Q: What are the target and the starting design, and how do they fit together?

A: The target is a bacterial mRNA interferase, and the binder is a helical minibinder of 88 residues.

Target: MKRGEIWWVSLDPTQGSEIKKIRPCLVLTNDTLNRLRKTVFVVPLSTAAKSHPPITVEVVCQNKPAVAIVDQVRAVGKHRLKSKIEQSSVKTFTTVTKALSDILEIA

Starting binder: SEEEEEEAALEAIAKKYGWSLEDLAMIFFVLAEQSKDKKEKKKLIRKFMIVFKRQYKELKEAGDEEKLEDAEIRFEMVKEMAKEVDNQ

Every structure and binding effect here is computed, and none of these binders has been made or assayed. The binder's helix 2 lies across a largely hydrophobic target surface that includes L28, F41, V73, L100 and L104. Binder Y17 in helix 1 and W19 in the following loop sit near target D71 and I103, while helix 4 runs beside target L33, L36, R37 and K38. Each mutant is built on the incumbent, the best design so far, and compared with it.

Q: What does R74Y do in the binder's helix 4?

A: It is expected to enhance affinity, and it becomes the incumbent. The original arginine sits close to target R37, positive charge against positive charge. Tyrosine instead rests against target L33 and R37, so the gain probably comes from replacing repulsion with a ring that suits their nonpolar portions. Elsewhere, binder I13 shifts from target L104 to A107, and binder L44 leaves target I106.

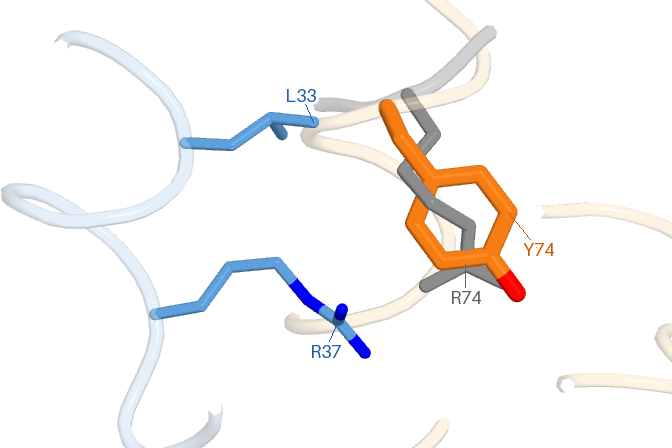
R74Y beside target L33 and R37, with the old side chain gray, the new one orange and target residues blue. Throughout, dashed lines are the polar contacts of just the one model drawn; the text goes by what most predictions agree on, which may be fewer bonds.

Q: And Y17L, in helix 1?

A: Predicted affinity is about the same, so the incumbent stays. Tyrosine touches target I55 and I103, whereas the smaller leucine reaches only I103. Binder W19 picks up target L100 and L104, which may compensate.

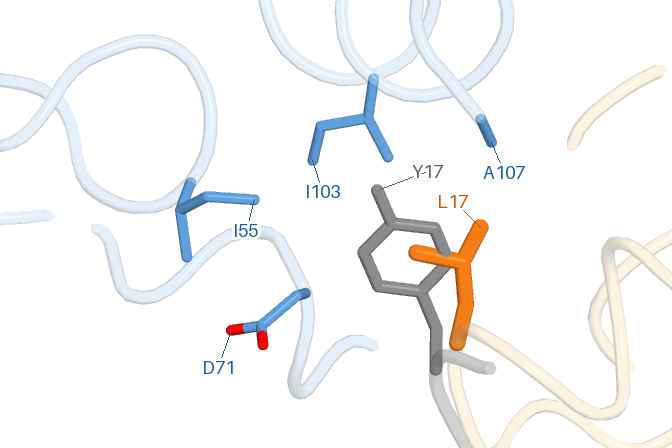
Y17L with target I55, D71, I103 and A107.

Q: How does Q34M fare in helix 2?

A: The calculation has no real preference, and glutamine is kept. Both side chains lie against target F93 and T97. Methionine is more hydrophobic, but finds no additional partner there.

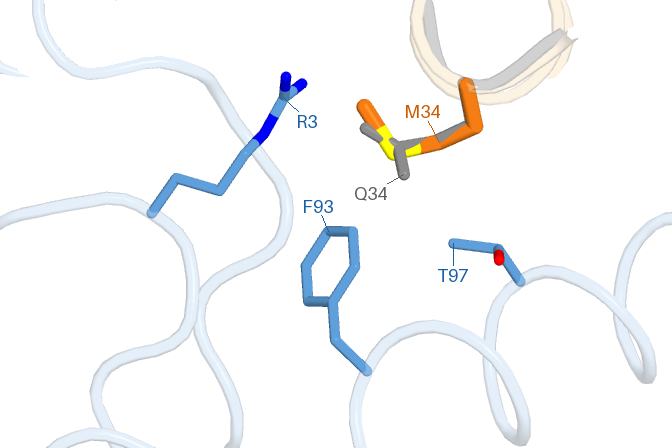
Q34M with target R3, F93 and T97.

Q: What about D23I, earlier in that helix?

A: It is predicted to bind about as well and is not adopted. Isoleucine keeps the aspartate's contact with target F41 and adds target R74. Other contacts come and go: binder F28 and L44 reach target I106, while binder I27 loses target V73. These shifts may cancel out.

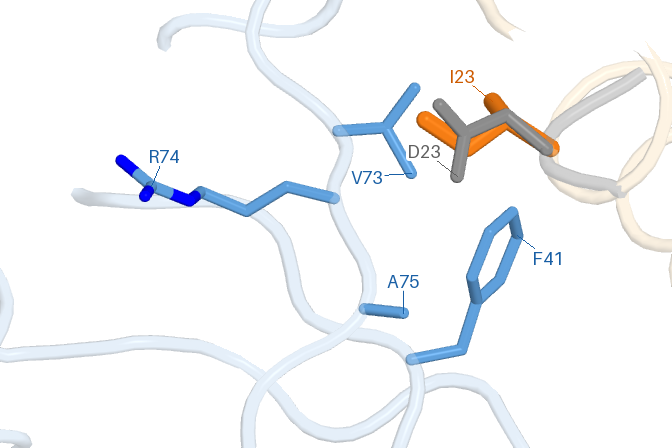
D23I with target F41, V73, R74 and A75.

Q: What happens with L31D, also in helix 2?

A: This mutant is predicted to bind far more weakly and is discarded. Leucine nestles against T97, L100 and S101 on a target helix. With aspartate, the complex cannot be modelled reliably, so there are no new contacts to read. A likely cause is the cost of taking a negative charge out of water and placing it on an uncharged surface.

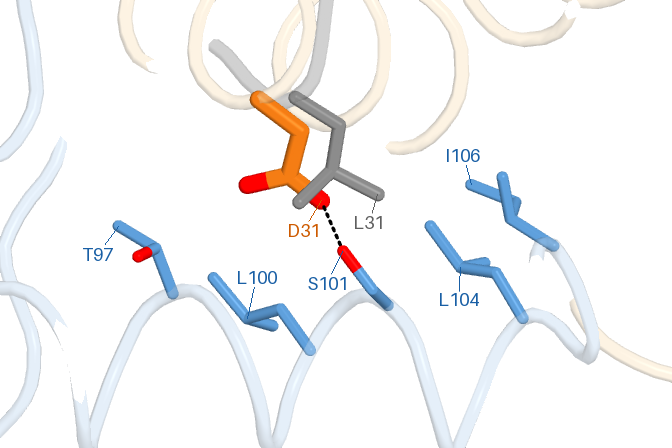
L31D with target T97, L100, S101, L104 and I106.

Q: How is F29K received, two positions back?

A: Little change in affinity is expected, and the incumbent holds. Phenylalanine leans on target L33, while lysine only grazes N30 and L33. Binder M26 gains contact with target T29 and L33, perhaps making up for the missing ring.

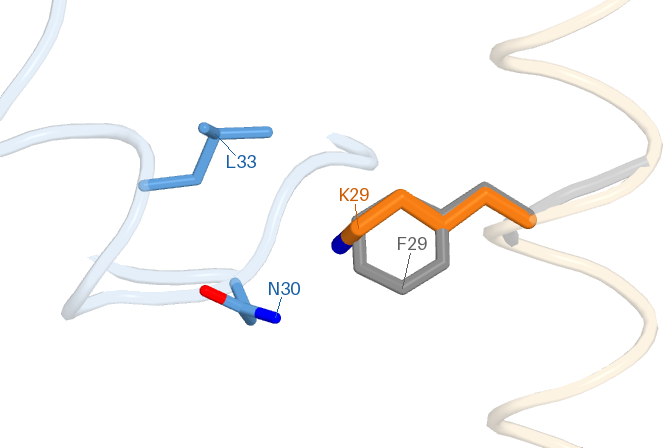
F29K with target N30 and L33.

Q: What comes of M26L+E66D, in helices 2 and 4?

A: The pair is predicted to bind more tightly and joins R74Y in the new incumbent. Leucine touches target F41 as methionine does, and aspartate preserves the glutamate's salt bridge to target K38. The differences appear elsewhere. Binder E22 gains a hydrogen bond to target T39, and binder D23 meets target R74 and hydrogen-bonds to the backbone of target A75. The shorter side chains may let the binder seat better, but neither mutation can be credited individually.

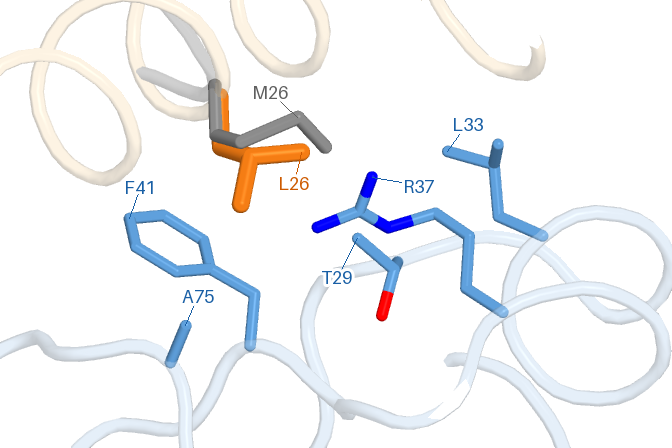
M26L with target T29, L33, R37, F41 and A75.

Q: What is the effect of I27K+F28L, in the middle of helix 2?

A: The calculation strongly disfavors it, so both mutations are dropped. Isoleucine sits among target F41, V73, L100 and L104. Lysine keeps all but L104, yet brings a charge into this hydrophobic patch. Leucine at 28 only brushes target L104, where phenylalanine makes firm contact, and binder W19 loses target V73. Burying the charge is a plausible cause, although the lost ring may contribute.

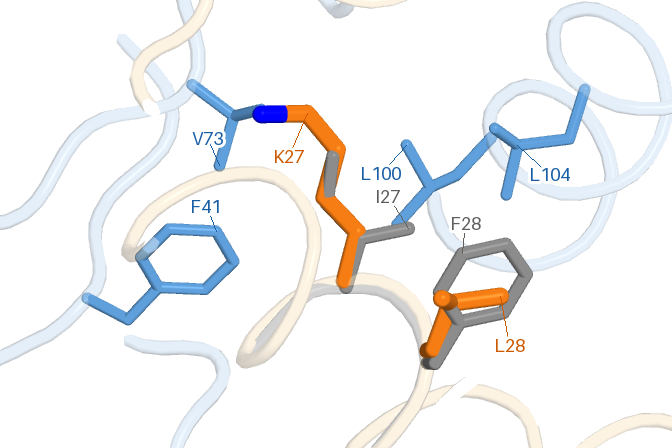
I27K+F28L with target F41, V73, L100 and L104.

Q: And Y17L+I73F, in helices 1 and 4?

A: This is expected to reduce affinity and is not carried forward. Leucine at 17 keeps target I103 but loses D71. Phenylalanine at 73 adds target L33 to the isoleucine's partners, L36 and R37. Meanwhile, binder E22 loses its links to target R37 and T39, and binder E69 pairs with R37 instead. Since Y17L is neutral on the earlier incumbent, the bulky ring may be disturbing this region, though I73F is not examined alone.

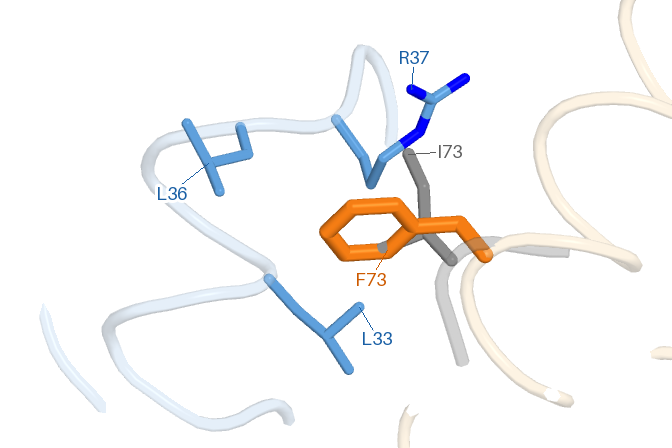
I73F with target L33, L36 and R37.

Q: What does E11L+Y74R do, in those same helices?

A: Weaker binding is predicted, and the incumbent stands. Neither glutamate nor leucine at binder position 11 has a lasting target contact. Arginine at 74 still touches target L33, but puts a positive charge back beside target R37. The hydrogen bonds from binder E22 to target T39 and from binder D23 to target A75 also disappear. Position 74 looks the likelier cause.

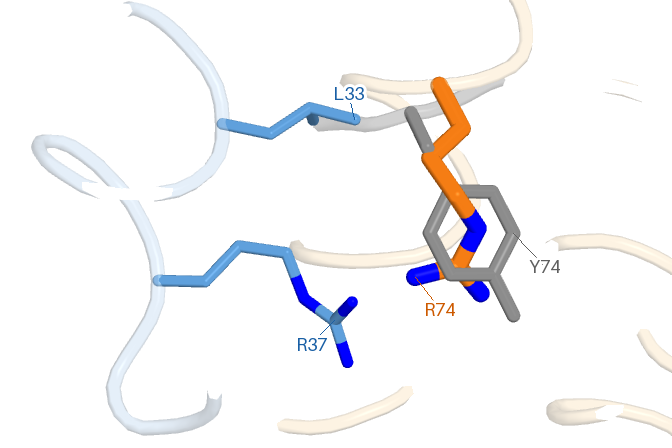
Y74R, from the double mutant, with target L33 and R37.

Q: What about Y74R alone?

A: It is disfavored by the calculation, so tyrosine stays and E11L is not needed to explain the previous loss. Arginine retains target L33 but gives up the ring's contact with target R37. Binder D70 loses its backbone hydrogen bond with R37, and binder E22 loses target T39. No close approach of like charges appears in this model, suggesting that tyrosine's fit matters as well as its neutrality.

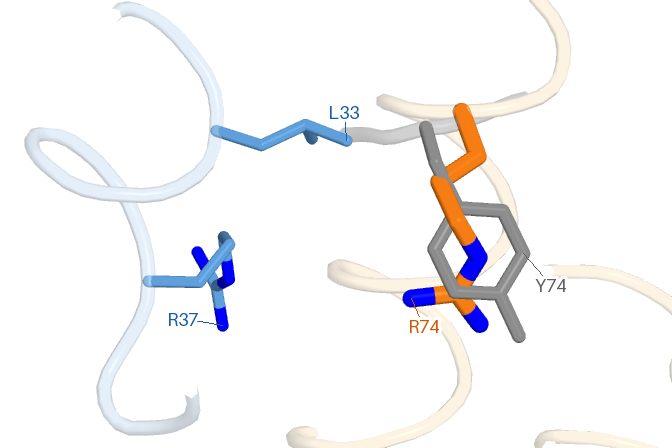
Y74R with target L33 and R37.

Q: Back in helix 2, how does L31M compare?

A: It comes out about level in predicted affinity, and leucine remains. Methionine keeps target L100 and S101 and trades T97 for L104. A flexible, uncharged side chain of similar size seems to serve equally well.

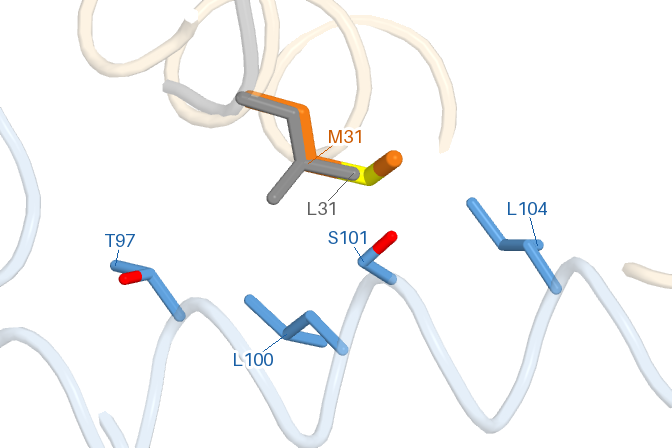
L31M with target T97, L100, S101 and L104.

Q: What follows from E22L+F29Y, in the same helix?

A: A large reduction in affinity is expected, and the pair is set aside. Glutamate 22 forms a salt bridge with target R37 and a hydrogen bond with target T39, whereas leucine finds no stable partner. Tyrosine at 29 keeps target L33 and adds a hydrogen bond to target N30. Binder D23 also lets go of target R74 and A75. Given the earlier tolerance of lysine at 29, losing the glutamate is the likelier explanation, but this pair cannot establish that.

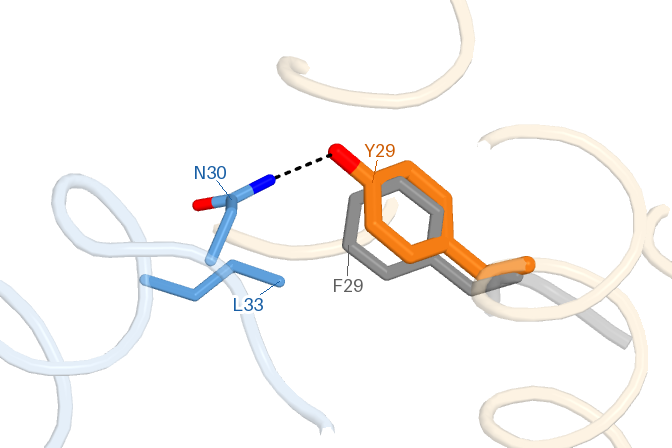
F29Y with target N30 and L33.

Q: And L31N?

A: The calculation rates it about equal to the incumbent, which is retained. Asparagine only skims target T97, L100, S101 and L104, so leucine's close fit appears dispensable. Asparagine is nearly the size of aspartate, which suggests that the penalty for L31D comes mainly from charge.

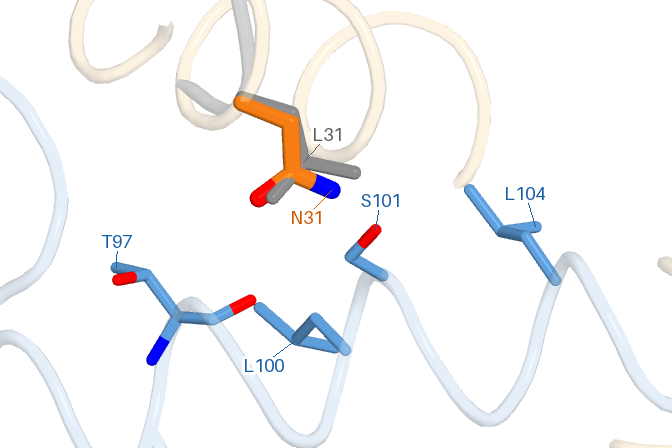
L31N with target T97, L100, S101 and L104.

Q: How does F29M+Y74W fare, in helices 2 and 4?

A: It is predicted to bind much more weakly and is not kept. Methionine touches target L33 and tryptophan touches target L33 and R37, just as the residues they replace do, so these contacts do not explain the drop. Farther away, binder E22 loses target T39, and binder D23 loses target R74 and A75. The larger ring might shift the binder, but its effect cannot be separated from the methionine's.

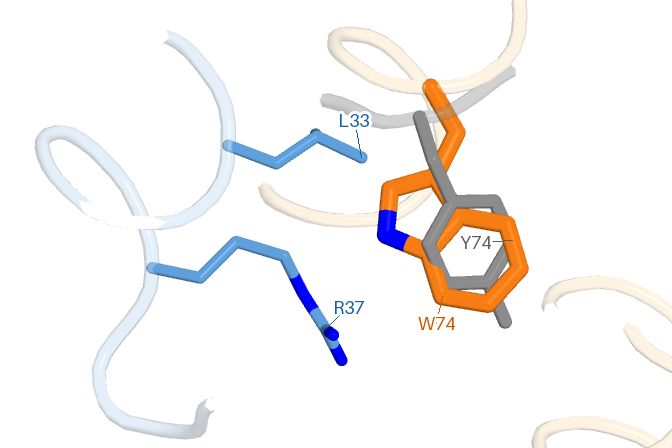
Y74W with target L33 and R37.

Q: What does F28Y do in helix 2?

A: No appreciable change in affinity is predicted, so phenylalanine stays. Either ring lies against target L104, and the added hydroxyl gains no target partner. Binder E22 loses its hydrogen bond to target T39 and binder D70 its salt bridge to target R37, so neither link appears essential.

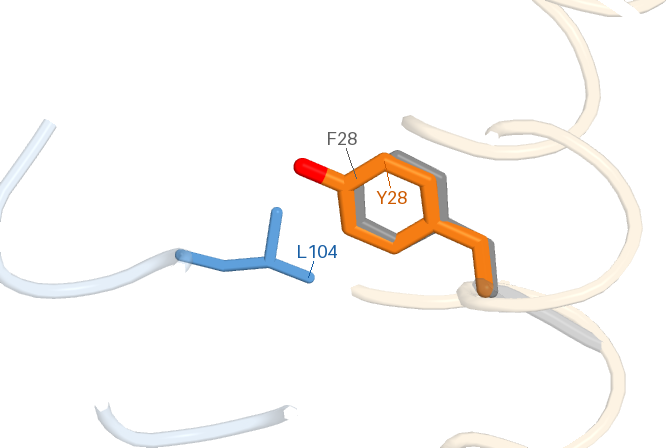
F28Y with target L104.

Q: Which design is best overall?

A: It is the starting binder with M26L+E66D+R74Y. It is predicted to bind more tightly than the start, and its interface is modelled with confidence.

Final binder: SEEEEEEAALEAIAKKYGWSLEDLALIFFVLAEQSKDKKEKKKLIRKFMIVFKRQYKELKEAGDEDKLEDAEIYFEMVKEMAKEVDNQ

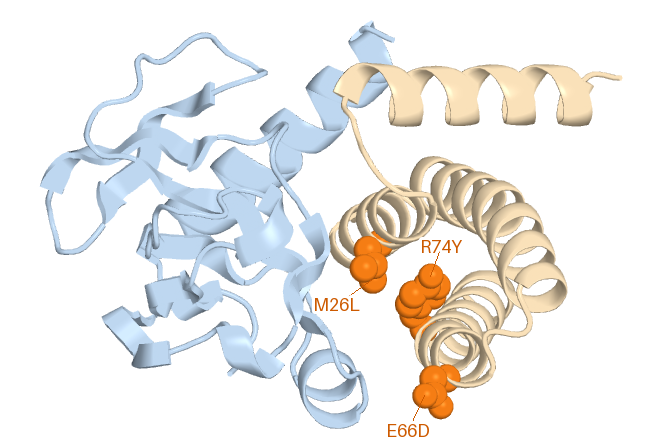
The whole final complex, with the target pale blue, the binder pale orange and side chains that differ from the start as orange spheres.

Q: What does this target want from a binder?

A: The predictions favor a helix that covers the target's hydrophobic surface around F41, V73, L100 and L104, using binder L26, I27 and an aromatic ring at 28. Binder position 31 accepts leucine, methionine or asparagine, so avoiding a negative charge seems to matter more there than close packing. Binder W19, V30, E33 and M77 also contribute contacts, though no mutant probes them.

Around target R37 and K38, the predictions favor acidic partners, supplied by binder E22, D66 and D70, with isoleucine at 73 and tyrosine at 74 against target L33, L36 and R37. That tyrosine is the best-supported single choice, while L26 and D66 are supported only as a pair. Binder positions 17, 23, 29 and 34 each tolerate a substitution without predicted gain.

The clearest things to avoid are aspartate at binder position 31 and arginine at 74. Lysine at 27, loss of the glutamate at 22 and larger rings at 73 or 74 also look unfavorable in the predictions, although each appears only alongside another mutation.